# A nanobody against the loops of a DUF1540 protein

An arginine projecting from a loop was the most distinctive residue of this site on the DUF1540 domain-containing protein from Actinomycetes. The binder was a nanobody (VHH), numbered here sequentially rather than by an antibody scheme. All structures and effects on binding were computed, not measured.

Target: MTNQTLVSTCATTACAYNNGGCTALAVTIGGTGARPTCATFVKLDARGGLPVANGRVGACQRLECVHNKDLLCTAPAIDVAGDTAECASFTAR

Starting nanobody: QVQLVESGGGLVQVGGSLRLSCVVSGSVSYIAVMGWYRQAPGKRREMVADINNGGLTDYAGSVKGRFTISRDNAKKTSYLQMNNVKPEDTGVYYCRLLSYREYWGQGTQVTVSS

Modelled complex:
Amino acid sequence: MTNQTLVSTCATTACAYNNGGCTALAVTIGGTGARPTCATFVKLDARGGLPVANGRVGACQRLECVHNKDLLCTAPAIDVAGDTAECASFTAR
Amino acid sequence: QVQLVESGGGLVQVGGSLRLSCVVSGSVSYIAVMGWYRQAPGKRREMVADINNGGLTDYAGSVKGRFTISRDNAKKTSYLQMNNVKPEDTGVYYCRLLSYREYWGQGTQVTVSS
């Protein structure tokens, strides 16, 4: 059992898992360029996920982020923003 | 309130150079990504360059090798050095900032003339 990092806010309203916040069970933060992105972002003509916003960070691929420990996020929470669902809490070492 | 002010735009001849600047003012304690977008009339706004707080950069394919983004974290400023400009580089250039949320500047016109 672990207390996974909360997705505190998500301003990416086009995501199928966005219902007043992130309703996915868990998200993966990734991306290969300058932008750390939510790889779980999906744009569909459907809405899904949990009945209330309580999404958590399940994995983070950004090794250069100070919050990344063992491919997990140690931040208290993250914010996701932008049309491409970027992790606004990203902090390079 | 957070404001992004672009400067350095204007008229430039094909093959010439310009340097754009974006100064962030207001209460911003943390900036994850700074970037530049551009929009030509009748076209979608497109990413030009991004730089994160660790200095990792990313460029649109059409500007690689010609444009360079940099940032000065102490001054909360990003720079876009545009070299060897082409007519297709004409457009309004917008500064972009990712912090708690996404912020945009008002834009500065760059016009490449032959």

In the starting model, that arginine, R35, formed a salt bridge with binder D50 and a hydrogen bond with framework Y37. Binder R96 lay near it, bridging to target E86. CDR1 and CDR2 met the target's A88–A92 stretch, and CDR2 also covered target G33 and A34. Each step made replacements in the incumbent, the best design up to that point.

## CDR3 and the edges of the arginine loop

Following E102→Y, predicted binding was greatly reduced. This CDR3 glutamate had sat near target E86, so removing a like charge looked reasonable, but the tyrosine variant had no reliable pose. The contacts did not explain why.

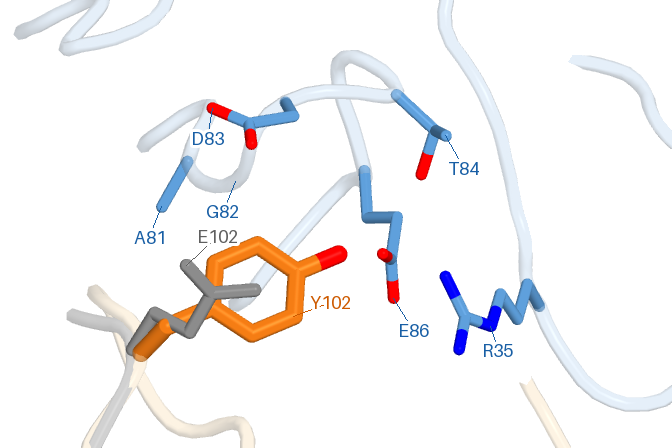
E102→Y laid onto the earlier pose near target D83 and E86, with the old side chain gray, the new orange and target residues blue. In every panel, a dashed line is a polar contact in that particular model; the text goes by what most predictions agree on, which may be fewer bonds.

Against the incumbent, V33→I + L56→Q was predicted to give a better binder. In CDR1, valine had only grazed the target, whereas the longer isoleucine rested against target R35 and E86. In CDR2, glutamine kept leucine's contact with target G33, gave up A34 and hydrogen-bonded to R62. Binder E102 also no longer sat close to target E86. Closer packing and a polar partner for the arginine were both plausible contributors, and the pair was carried forward.

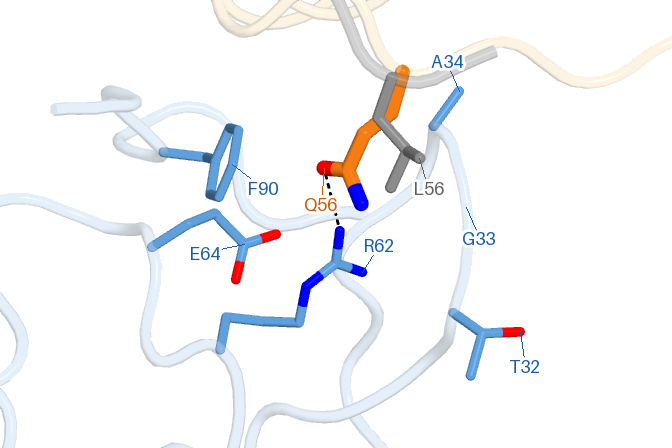
L56→Q with target G33, A34, R62 and E64.

The computed verdict on R101→Y + E102→N was sharply reduced binding. Both CDR3 residues had been marginal at the interface, near target A81. In a different pose, the tyrosine lay against target D83, while the asparagine only brushed D83 and E86.

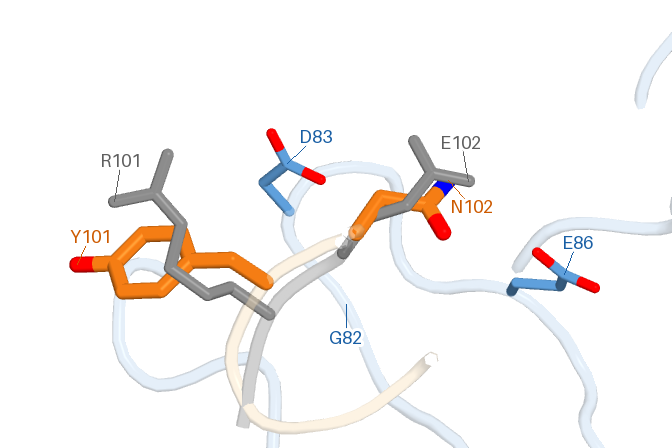
R101→Y + E102→N near target D83 and E86, with the old binder laid onto the new pose.

The Y100→V + E102→N variant was modelled as a far weaker binder than the incumbent. Y100 had skimmed target D79 and A88; the valine made a main-chain hydrogen bond with D83, and the asparagine contributed little contact. Elsewhere, binder A32 lost target A88 and binder N53 stopped resting on F90, suggesting that CDR3 changes could loosen the other loops.

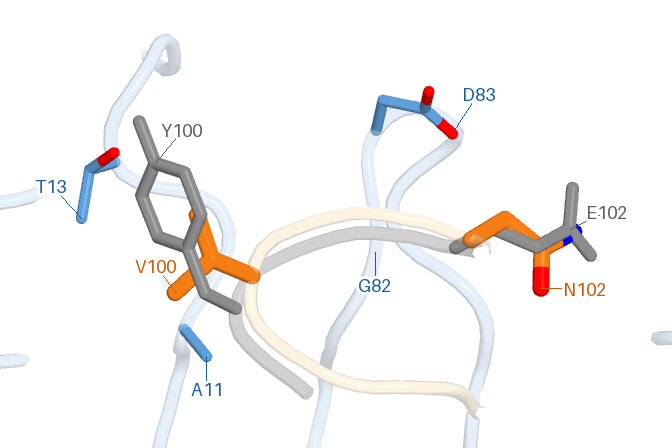
Y100→V + E102→N near target G82 and D83, with the old binder laid onto the new pose.

## CDR2 and its neighbors along the target backbone

Relative to the incumbent, N53→H + D58→P made a poorer predicted binder. N53 had hydrogen-bonded to the backbone of target F90 and A92, and D58 to that of A34. The pose changed, with histidine bonding to target D79 and proline lying against T91. Proline's side chain cannot hydrogen-bond, but either replacement could have caused the move.

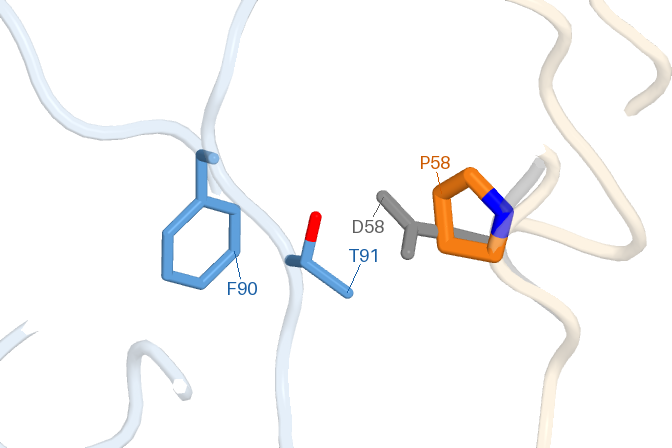
D58→P near target F90 and T91, with the old binder laid onto the new pose.

Following G54→R + R96→K, modelled binding fell steeply, and no dependable pose emerged. G54 had just reached target A92, while R96 in CDR3 had formed the salt bridge with target E86. Lysine kept the charge but not arginine's reach or bonding geometry, and losing glycine may have strained CDR2.

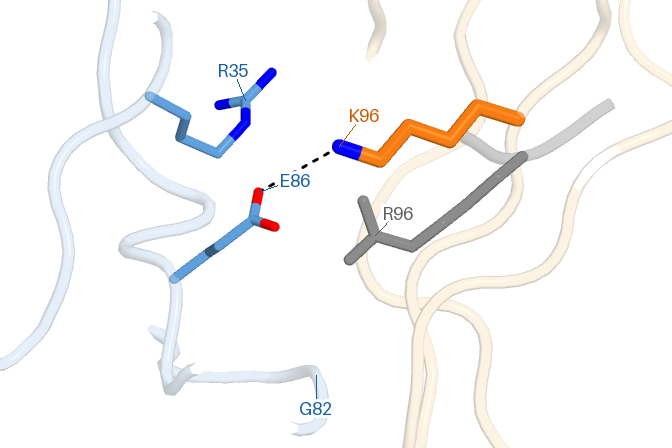
R96→K with target R35, G82 and E86.

Against the incumbent, N52→E + G54→R was expected to bind less well. N52 had hydrogen-bonded to the target's A34 backbone and nestled against A34 and F90. In a new pose, the glutamate only grazed target A88, while the arginine bonded to S8 and formed a salt bridge with D79. These bonds apparently did not repay the loss of the original arrangement.

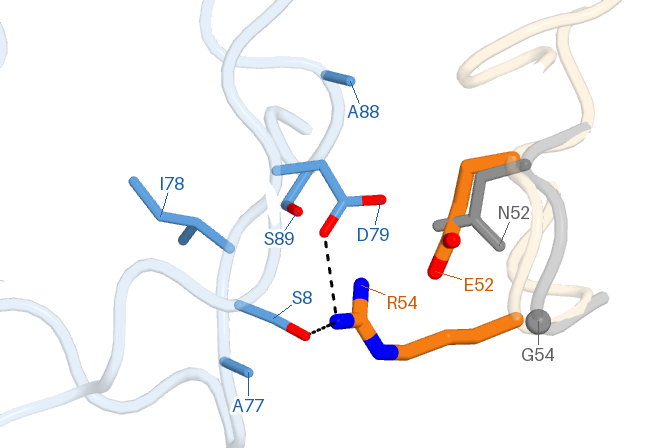
N52→E + G54→R near target S8, D79 and A88, with the old binder laid onto the new pose.

The predicted verdict on A32→T + N53→W was much weaker binding, without a trustworthy pose. Binder A32, in CDR1, had sat against target A88. Both side chains grew, and tryptophan probably could not reproduce asparagine's backbone bonds, though the two effects were not separated.

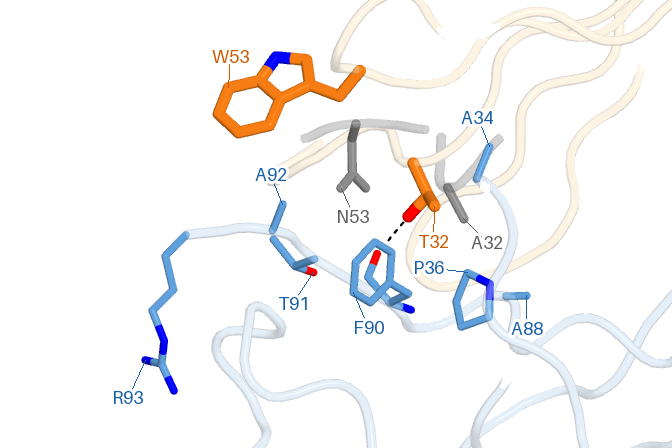
A32→T + N53→W with target A88, F90, T91 and A92.

The I33→T + R101→S variant was predicted to bind far more weakly than the incumbent. Threonine exchanged isoleucine's packing against target R35 and E86 for a hydrogen bond to E86, and serine lost R101's faint contact with A81. Binder Y30 gained hydrogen bonds along target S89–T91, so added bonds alone were no guide to the outcome.

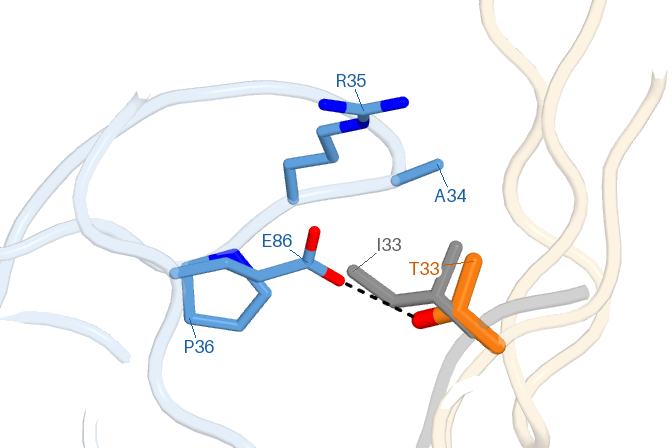
I33→T with target R35, P36 and E86.

Relative to the incumbent, N53→Q made a far poorer binder in the model. Glutamine lost the backbone bonds to target F90 and A92 and only skimmed T91 and A92. The extra methylene probably carried the amide out of register. New hydrogen bonds from binder Y30 and Q56 did not compensate.

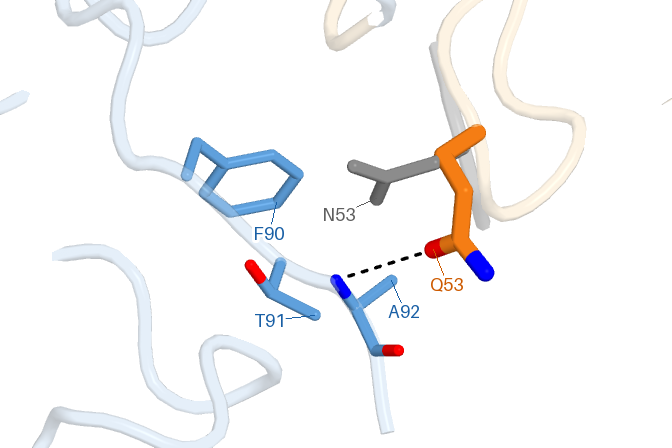
N53→Q with target F90, T91 and A92.

## The face around target A88

Following A32→I + Y100→L, predicted binding dropped severely, and the binder could not be placed reliably. Binder A32 had lain against target A88, and Y100 had lightly touched D79 and A88. Crowding by isoleucine was a possible cause, though the leucine could not be excluded.

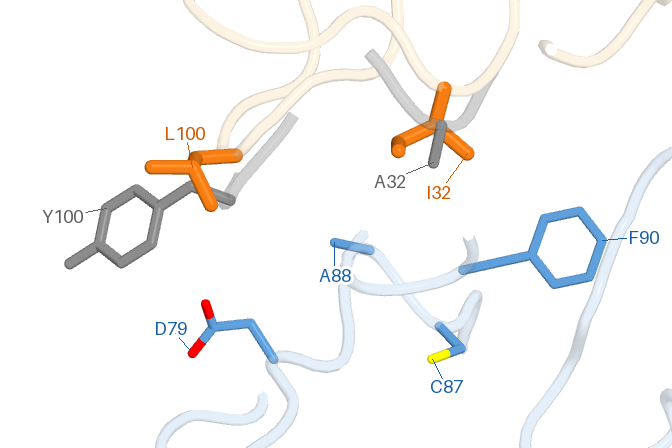
A32→I + Y100→L with target D79, A88 and F90.

Against the incumbent, A32→W + T57→Y was predicted to leave a much poorer binder. Tryptophan spread over target T9, A11, D79, A81 and A88, but in a different pose. Position 57 in CDR2 traded a glancing contact with target A34 for one with T91. The indole probably could not fit where alanine had been.

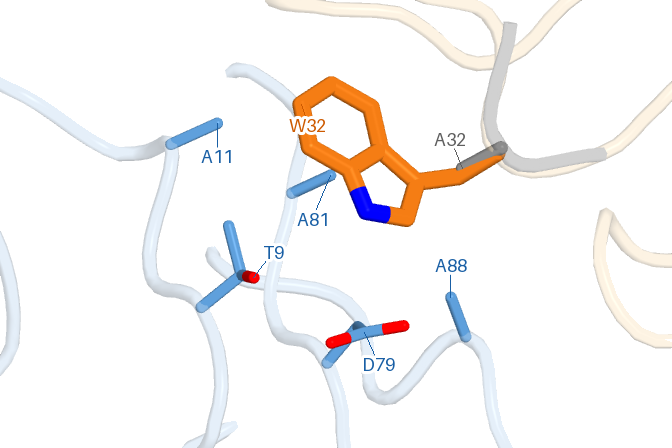
A32→W near target T9, D79 and A88, with the old binder laid onto the new pose.

The computed verdict on Y30→H was improved binding. In the incumbent, this CDR1 tyrosine had made only slight contact with target T91. Histidine settled against T91 and hydrogen-bonded to the backbone of A88 and F90. Its compact ring, with nitrogens able to donate or accept, seemed better matched to this exposed main chain. H30 was carried forward.

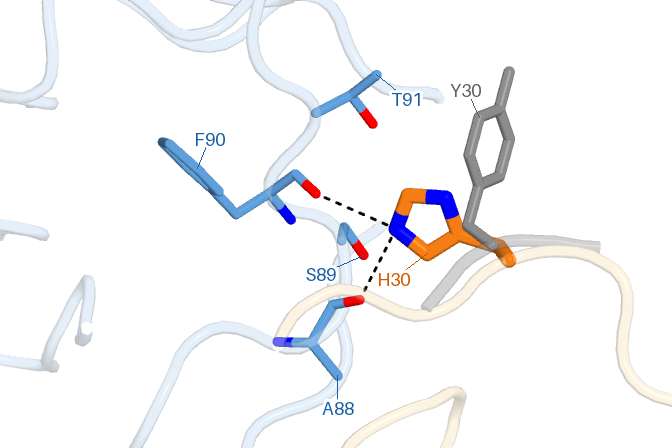
Y30→H with target A88, S89, F90 and T91.

The A32→F + R101→W variant was modelled as far weaker than the new incumbent, with no credible pose. Aromatic rings replaced the methyl against target A88 and the arginine that had brushed A81. The result fitted a shortage of room at binder position 32, without isolating it.

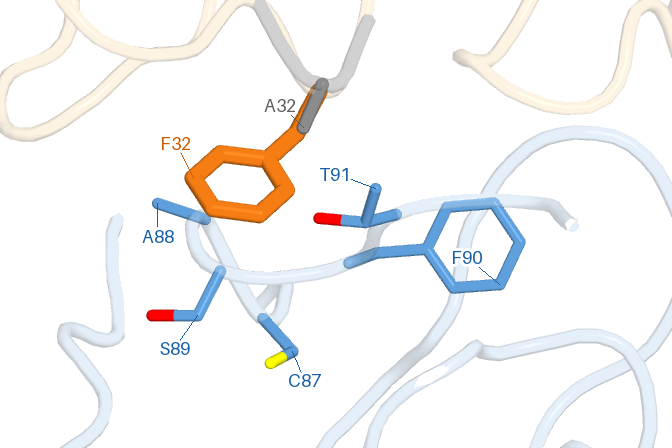
A32→F laid onto the earlier pose beside target A88, S89 and F90.

Relative to the incumbent, N53→T made a poorer predicted binder. Threonine kept the backbone bond to target A92 but lost the one to F90 and the contact with T91. Binder H30 also lost its bond to target A88. A short hydroxyl side chain apparently did only part of the amide's job.

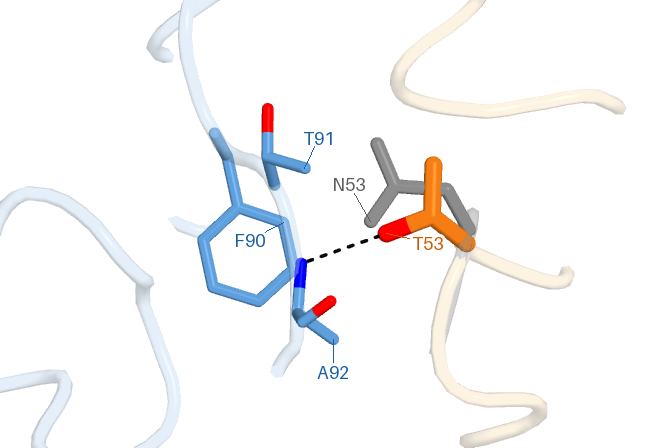
N53→T with target F90, T91 and A92.

## The contacts at target E86, A88 and A34

Following L98→I, predicted binding was essentially unaltered. This CDR3 position still lay against target E86 and A88 and now also met A81. Binder I33 gained contact with target P36, while binder E102 approached the like-charged D83. Either aliphatic isomer seemed to fit, and the incumbent kept leucine.

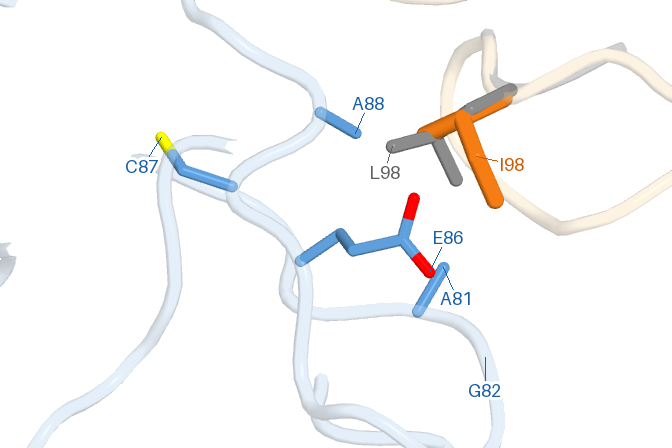
L98→I with target A81, E86 and A88.

Against the incumbent, N52→D was predicted to bind far worse, and no reliable pose was found. Aspartate has nearly asparagine's shape but cannot donate a side-chain hydrogen bond. It probably forfeited the bond to the target's A34 backbone while placing a charge against F90.

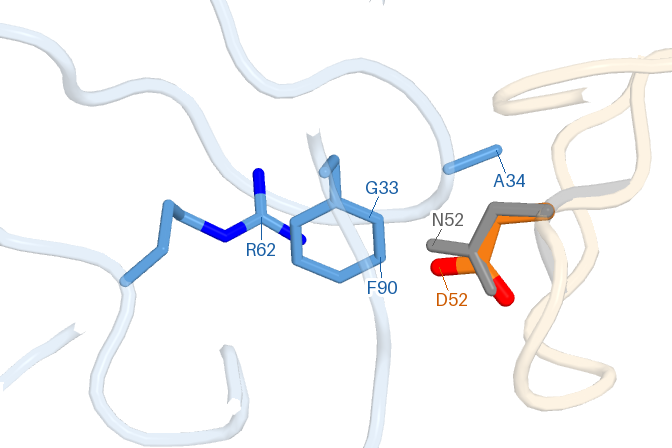
N52→D laid onto the earlier pose near target A34, R62 and F90.

The modelled verdict on H30→I + L98→F was greatly reduced binding, again with an uncertain pose. Isoleucine could not make histidine's bonds to the backbone of target A88 and F90, and phenylalanine may have crowded leucine's place against E86 and A88. Their shares of the loss were unresolved.

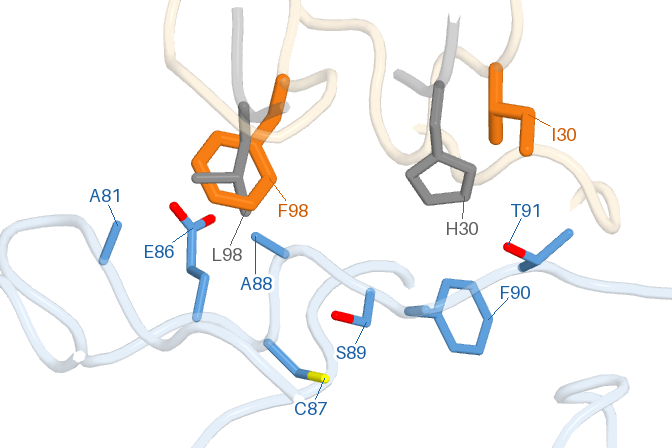
H30→I + L98→F with target E86, A88, F90 and T91.

The A32→V variant was a weaker predicted binder than the incumbent. Valine kept target A88 and added F90, and binder L98 reached target A81. However, binder H30 lost its bond to A88, I33 came off target E86, and N53 came off T91. Binder E102 also neared E86 again. Even this modest enlargement seemed to wedge its neighbors away, consistent with the losses in every variant carrying a larger residue here.

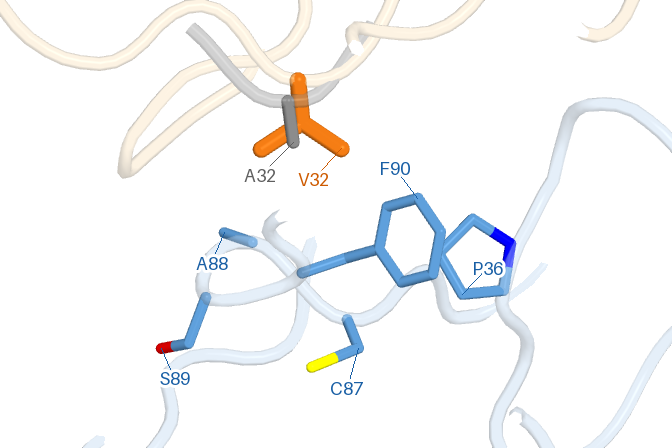
A32→V with target A88, S89 and F90.

## What this target wants

The best design carried Y30→H + V33→I + L56→Q. It was predicted to bind far better than the starting nanobody, and its modelled interface was confident.

Final nanobody: QVQLVESGGGLVQVGGSLRLSCVVSGSVSHIAIMGWYRQAPGKRREMVADINNGGQTDYAGSVKGRFTISRDNAKKTSYLQMNNVKPEDTGVYYCRLLSYREYWGQGTQVTVSS

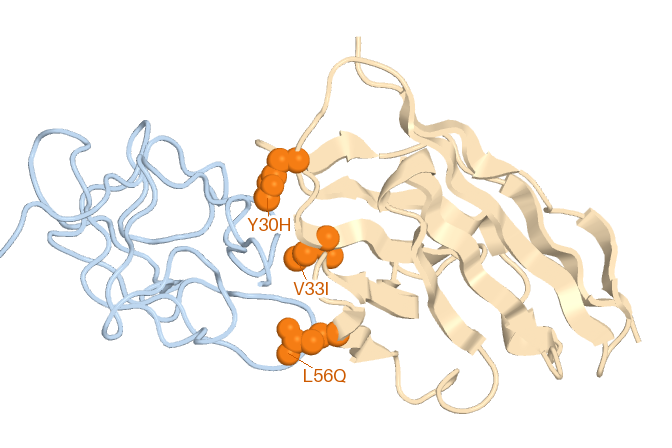
The whole final complex, with the target pale blue, the binder pale orange and side chains that differ from the start as orange spheres.

The predictions favored compact polar side chains aimed at the target's loop backbone: binder H30 for A88 and F90, N53 for F90 and A92, and N52 for A34. Both asparagines outperformed every alternative tried. Next to target A88, they favored alanine at binder position 32 and leucine or isoleucine at 98.

Around target R35 and E86, the favored design retained binder Y37 and D50 as the arginine's partners, neither of them varied, and R96 as the glutamate's. Binder D58 bonded to the target's A34 backbone. Binder I33 supplied packing, and Q56 hydrogen-bonded to target R62 and E64, although these two were only introduced together.

The predictions argued against extra bulk at binder position 32, an acid at 52 and a change of side chain at 53. They also counselled caution at 100–102: despite sparse contacts, every variant touching these CDR3 positions fared far worse, though only E102→Y was tested alone.